Redesigning a minibinder against a response regulator transcription factor

The starting design is a 72-residue minibinder with three helices, the first rich in arginine and the other two rich in glutamate. It has no reliably predicted position on its target, a response regulator transcription factor from Betaproteobacteria (possibly just one domain of it). All structures and binding outcomes here are computed, and none has been measured in an assay.

Target: MTERITILVVEDQDFMRRALRDLLQSAYPDAAIIEAADGARALELCRSRSPQLVLMDVGLSDANGVDLTAQIKEMLPETAVIVVSQHAGQTYVERAGAAGAFAYITKDSVYRELLPTVCRALGPAVSGGGHRDPQ

Starting binder: MRRERLRRRVARVARRAKRRARRELRRLPRPSPQEILEIIYEAYEEYVRGLSREEKEVLFEELEEVYYEALQ

Each mutant is made from the best design so far, called the parent, and compared with it. Swaps are always in the binder, and target residues are marked as such.

1. The binder with Y67I and Y68Q is predicted to bind less avidly than the parent. Neighboring aromatic rings on helix 3 give way to a branched hydrocarbon and a polar amide. Neither version docks convincingly, so no particular contact can be blamed.

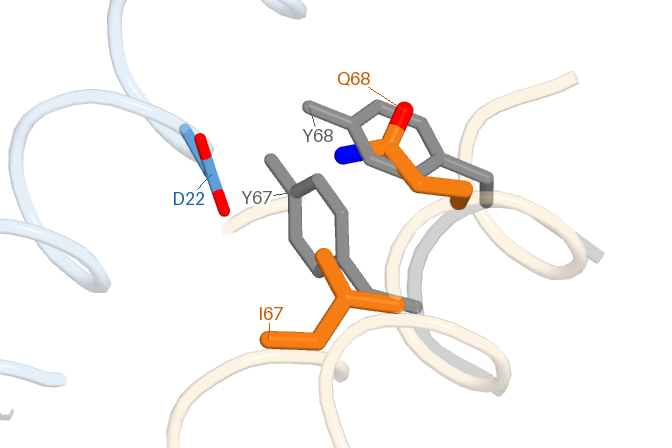
Y67I and Y68Q near target D22, with the old binder laid onto the new pose; in close-ups, old side chains are gray, new ones orange and target residues blue. Dashes in these pictures mark polar contacts in a single prediction; some don't hold up in repeat predictions, and the text doesn't count them.

2. Incorporating Q34E and A43V is expected to reduce affinity. Helix 2 gains another negative charge and a β-branched residue, which generally suits a helix less well than alanine. The placement remains uncertain, and the parent stays.

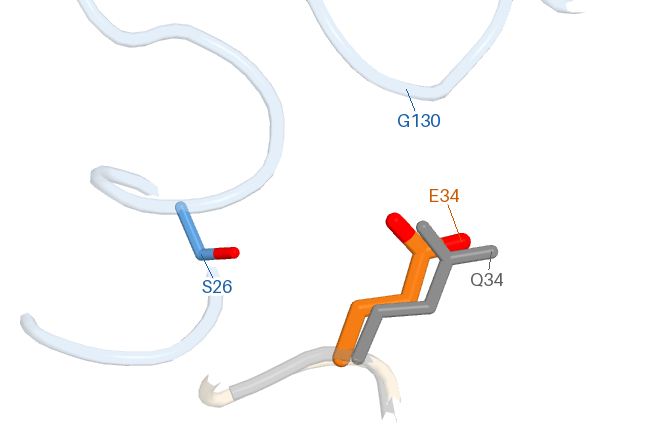
Q34E with target S26 and G130, the old binder laid onto the new pose.

3. The predicted effect of E38N, E42M, E61M and E64F on binding is detrimental. Glutamates on helices 2 and 3 become neutral, mostly greasy residues, but the added hydrophobic surface yields no dependable pose.

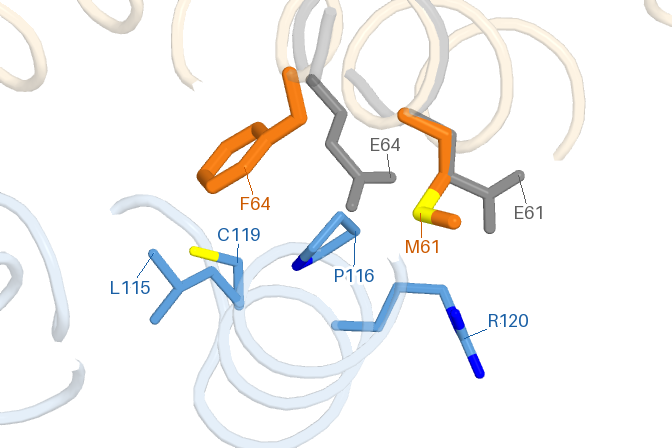
E64F and E61M with target L115, P116, C119 and R120, the old binder laid onto the new pose.

4. Here E64M and Y67F lower predicted binding. Helix 3 loses a charge and a hydroxyl, and the binder still has no settled position from which to explain the result.

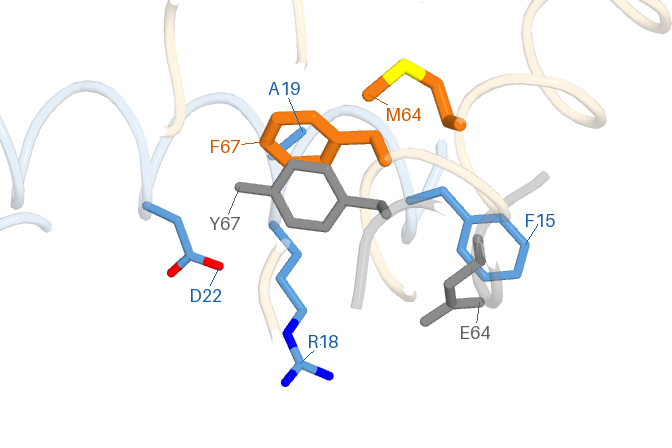
Y67F and E64M with target F15, R18, A19 and D22.

5. Relative to the parent, P33S and L63I make the modelled interaction weaker. Serine removes proline's backbone restraint near the start of helix 2, while isoleucine moves a branch point on helix 3. The docking is too uncertain to say which matters.

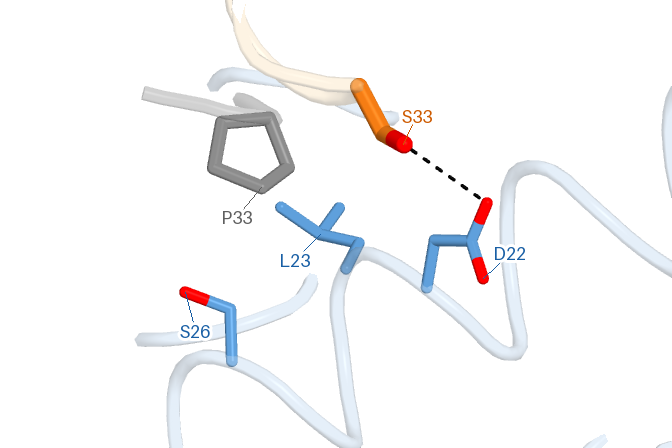
P33S with target D22, L23 and S26.

6. The binder with E38L and L71F should, by prediction, bind less avidly than the parent. A leucine on helix 2 and a ring near the end of helix 3 offer more nonpolar surface, again without a defined interface.

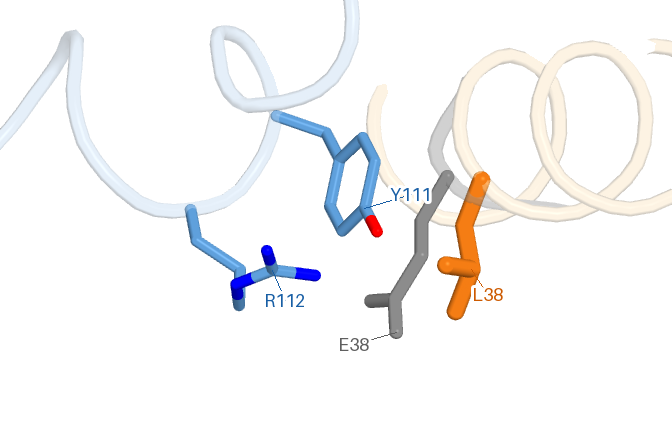
E38L with target Y111 and R112.

7. Incorporating E38L, F60W, Y67I and L71E is predicted to reduce affinity. On helix 3, one ring grows, another disappears and the tip gains an acid, while helix 2 loses one. There are no trustworthy contacts to interpret.

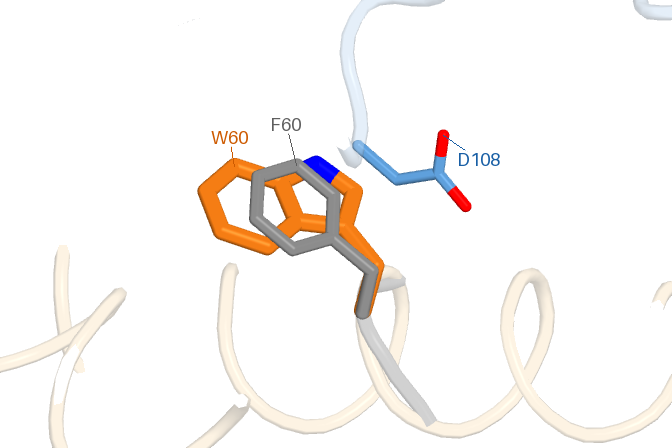
F60W with target D108, the old binder laid onto the new pose.

8. The computed effect of Q34I, Y41F, L63M and E64I is detrimental. Stripping polar groups from helices 2 and 3 leaves the binder unplaced, so the starting design remains the parent.

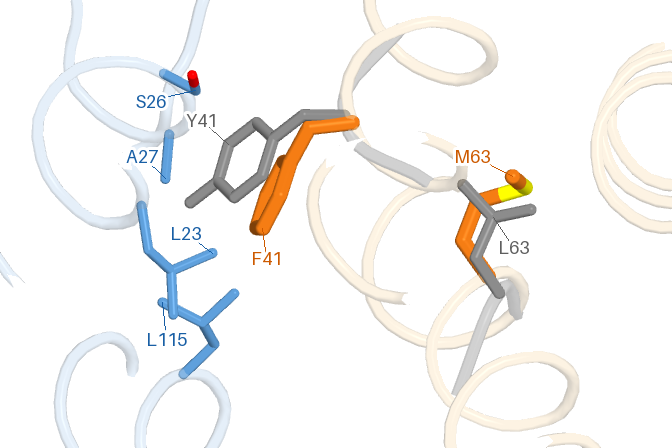
Y41F and L63M with target L23, S26, A27 and L115, the old binder laid onto the new pose.

9. Here I36V and L71M raise predicted binding by a large margin, and this mutant becomes the parent. A defined pose appears, with helices 2 and 3 against a helical patch of the target. M71 hydrogen bonds through its backbone to target R18, while V36 on helix 2 makes no lasting target contact. A backbone bond does not require methionine, so these contacts hardly explain the gain. The pair may subtly adjust how the binder's helices fit together, but neither swap can be credited alone.

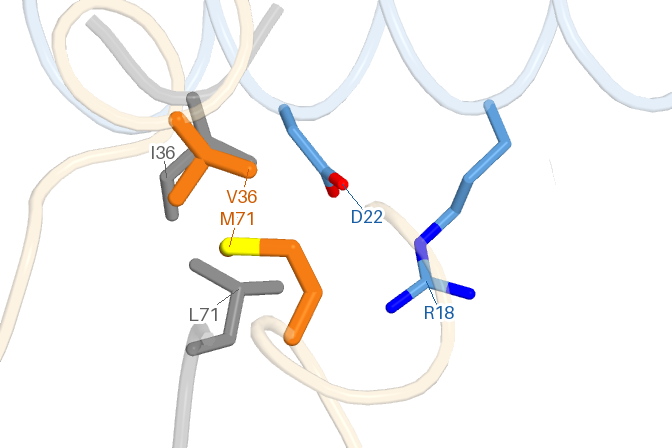
L71M and I36V with target R18 and D22.

10. Relative to the parent, Y41R and E64Q make the predicted interaction much weaker. In the parent, Y41 on helix 2 lies against target D108 and Y111 and hydrogen bonds to the backbone of target K107. E64 on helix 3 rests against target F15. The mutant has no reliable pose. Arginine might seem a good partner for an aspartate, but it may be a poor substitute for a flat ring with a well-placed hydroxyl.

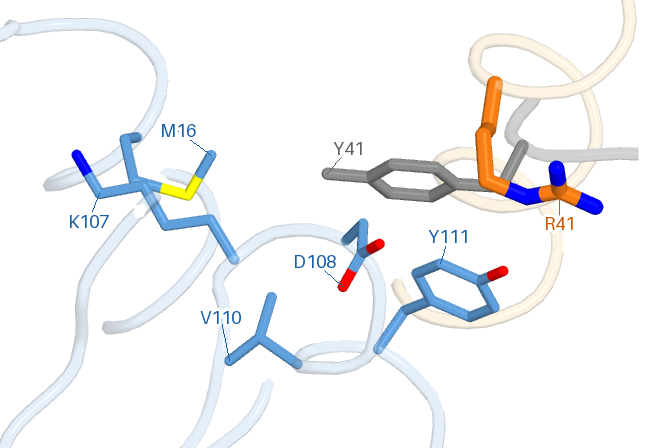
Y41R with target M16, K107, D108, V110 and Y111.

11. The binder with P33F and E38S is expected to bind far less avidly than the parent. The compact P33 nestles against target D22, L23 and S26, and E38 leans on target Y111, but the mutant loses its defined placement. Phenylalanine may crowd the proline's spot, serine may be too short to reach the target's ring, or both.

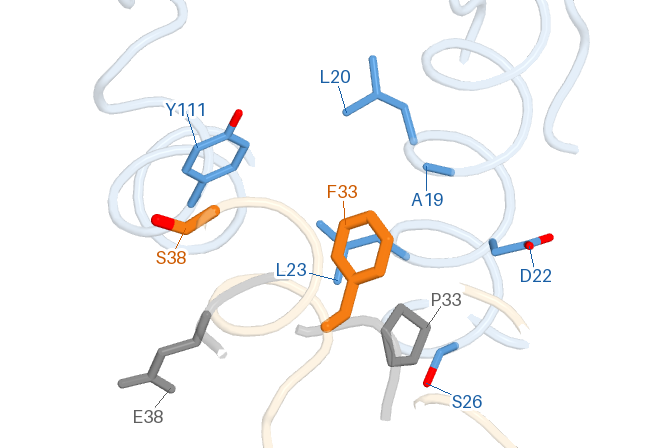
P33F and E38S with target A19, L20, D22, L23, S26 and Y111.

12. Incorporating Y41I and E64Y is predicted to reduce affinity sharply, and the pose becomes uncertain. Isoleucine cannot make the side-chain hydrogen bond from position 41 to the target K107 backbone. Any benefit from offering target F15 an aromatic neighbor at position 64 is not enough to compensate.

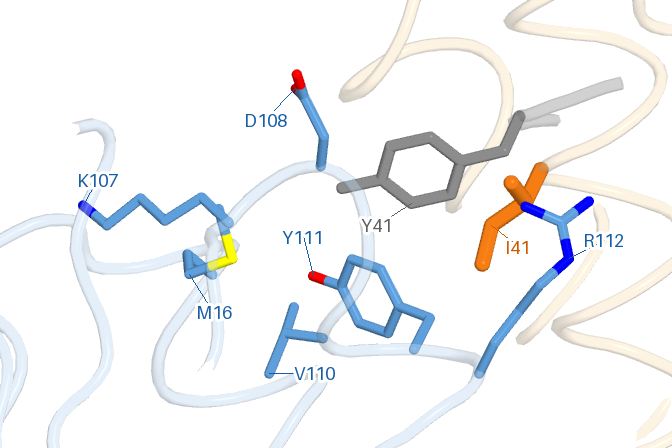
Y41I with target M16, K107, D108, V110, Y111 and R112.

13. The modelled effect of L37Q, F60H, E64A and M71Q is strongly detrimental. In the parent, L37 on helix 2 fits among target A19, L23 and Y111, F60 and E64 touch target F15, and M71 bonds to target R18. The mutant no longer docks convincingly. A polar amide in the greasy niche of L37 is a plausible cause, though the other swaps could contribute.

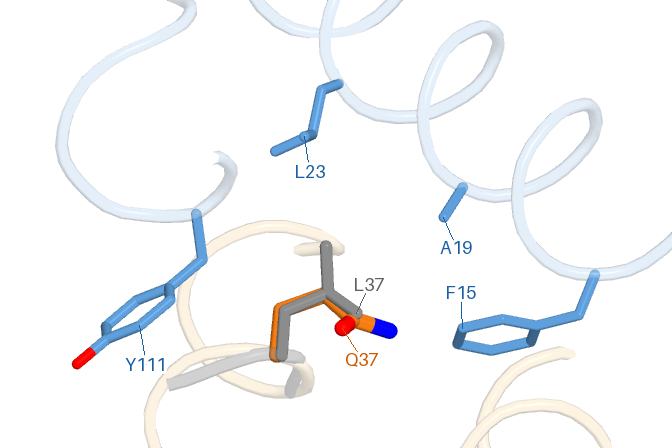
L37Q with target F15, A19, L23 and Y111, the mutant laid onto the earlier design's pose.

14. Here E64R and Y68L lower predicted binding greatly. This mutant keeps a pose, which makes it more informative. R64 rests on target F15 as glutamate did, and F60 picks up target M16. However, Y68 both lay against target F15 and hydrogen bonded to its backbone, whereas L68 only grazes target R18. Losing that double grip is the likelier cause, although the charge reversal at 64 may also cost something.

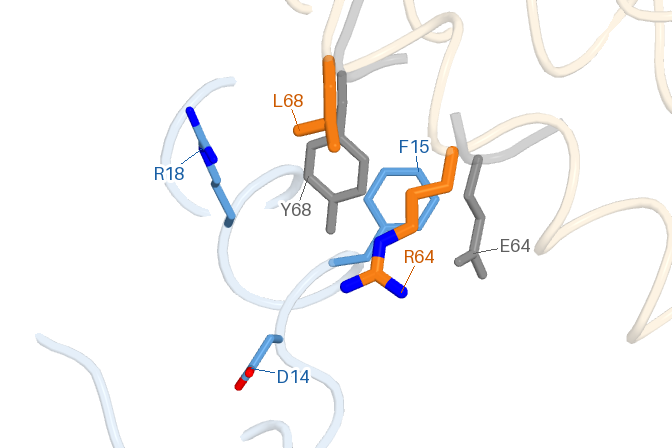
Y68L and E64R with target D14, F15 and R18.

15. Relative to the parent, Y41L and E64Q make the computed interaction much weaker, with no dependable pose. Like arginine and isoleucine, leucine lacks the ring and hydroxyl that Y41 presents to target K107, D108 and Y111. The pattern suggests tyrosine matters here, but each of those mutants also changes E64.

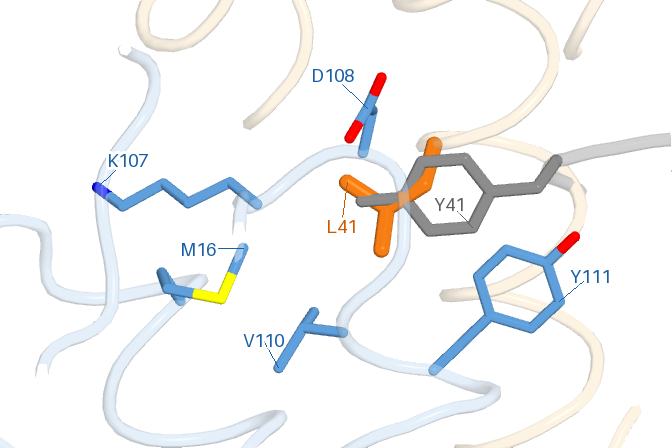
Y41L with target M16, K107, D108, V110 and Y111.

16. The binder with R27A and F60M is predicted to bind more avidly than the parent, and both swaps are carried forward. Position 27 on helix 1 has no steady hold on the target before or after, and M60 gives up the contact F60 made with target F15. That ring is evidently dispensable in this combination, but the contacts do not explain the improvement.

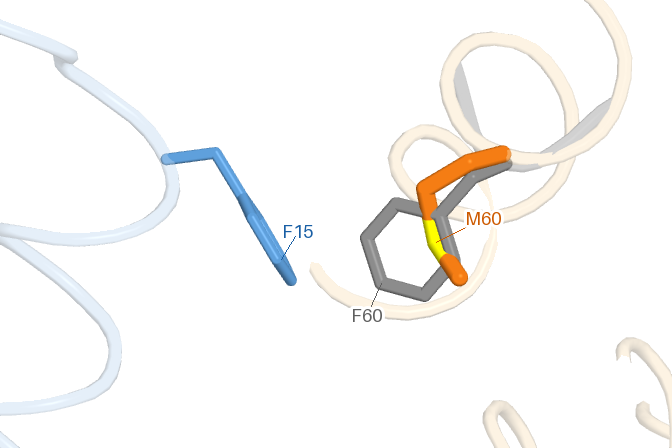
F60M with target F15.

17. Incorporating E64M and Y68W is expected to reduce affinity greatly. The parent's E64 and Y68 both touch target F15, and the mutant loses its settled position. Tryptophan is aromatic but broader, with its hydrogen bond donor placed differently. Like leucine, it probably cannot reproduce tyrosine's bond to the target backbone, though E64M could share the blame.

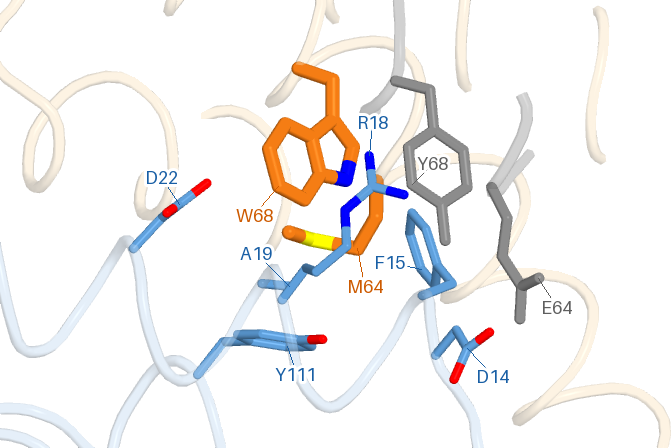
Y68W and E64M with target D14, F15, R18, A19, D22 and Y111.

18. The predicted effect of R2S, Q34A, E38R and Y44F is favorable, and this mutant becomes the parent. On helix 2, Q34 gives up a hydrogen bond to the backbone of target Y111, and A34 only brushes target L23 and Y111. R38 lies against target Y111 as E38 did. Arginine can stack its charged end on an aromatic ring, which might help, but no swap is isolated. Positions 2, in a loop, and 44, on helix 2, make no persistent target contact in either version.

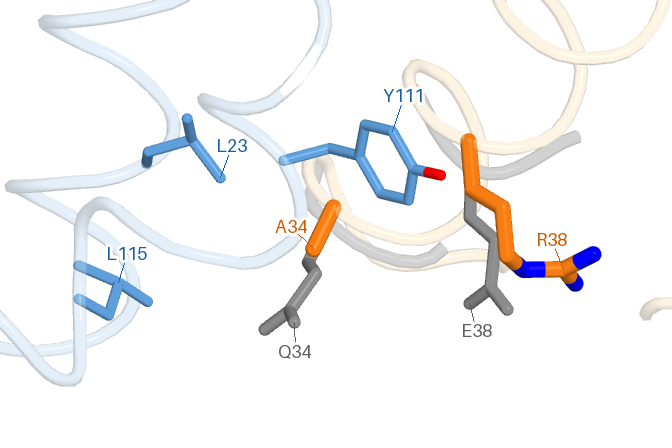
Q34A and E38R with target L23, Y111 and L115.

19. Here V13T and E45D keep predicted binding about steady, so the parent stays. Position 13 on helix 1 does not engage the target either way. E45 on helix 2 sits near the like-charged target D108, and the shorter aspartate withdraws from it. With no net gain, that repulsion may be minor, or its relief may be offset elsewhere.

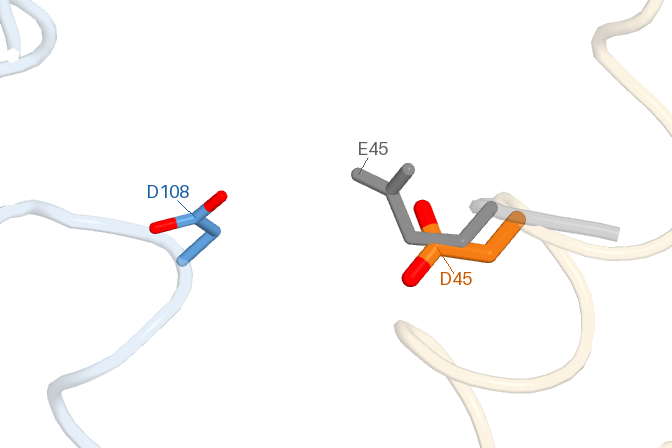
E45D with target D108.

The best design overall is mutant 18, carrying R2S, R27A, Q34A, I36V, E38R, Y44F, F60M and L71M. It has a confidently modelled interface and is predicted to bind far better than the start.

Final binder: MSRERLRRRVARVARRAKRRARRELRALPRPSPAEVLRIIYEAFEEYVRGLSREEKEVLMEELEEVYYEAMQ

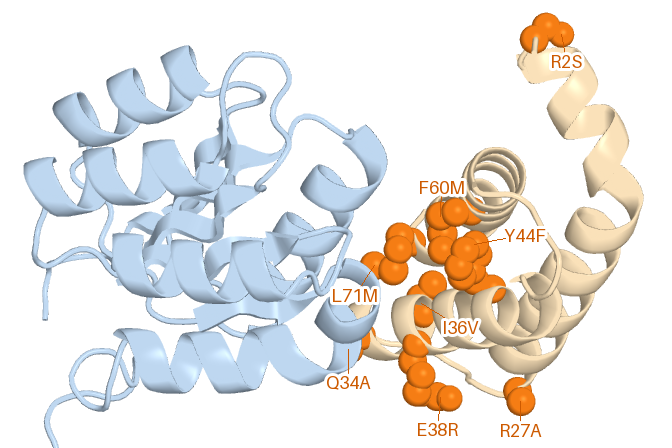
The final complex, with the target pale blue, the binder pale orange and side chains that differ from the start as orange spheres.

The predictions favor a binder that covers the target's patch around F15, A19, L23 and Y111 with two helices. On helix 2, they favor a compact proline at 33 against target D22, L23 and S26, and a hydrophobic leucine at 37 among target F15, A19, L23 and Y111. Position 38 appears to suit a long side chain against target Y111, with arginine in the best design, and position 41 a tyrosine against target D108 and Y111.

On helix 3, they favor keeping tyrosine at 67, which lies on target F15 and A19 and hydrogen bonds to target D22, and at 68, which touches both target F15 and its backbone. E64 also rests on target F15. Every mutant that replaces it fares worse, though always with other swaps present. V36 and M71 are worth keeping together, since the pose appears with them, while the ring at 60 and the hydrogen bond from 34 look expendable.

The predictions argue against bulk at 33, polarity at 37, a very short side chain at 38, replacing the interface tyrosines and adding hydrophobic residues indiscriminately. Since every mutant combines swaps, these preferences for individual positions remain inferences.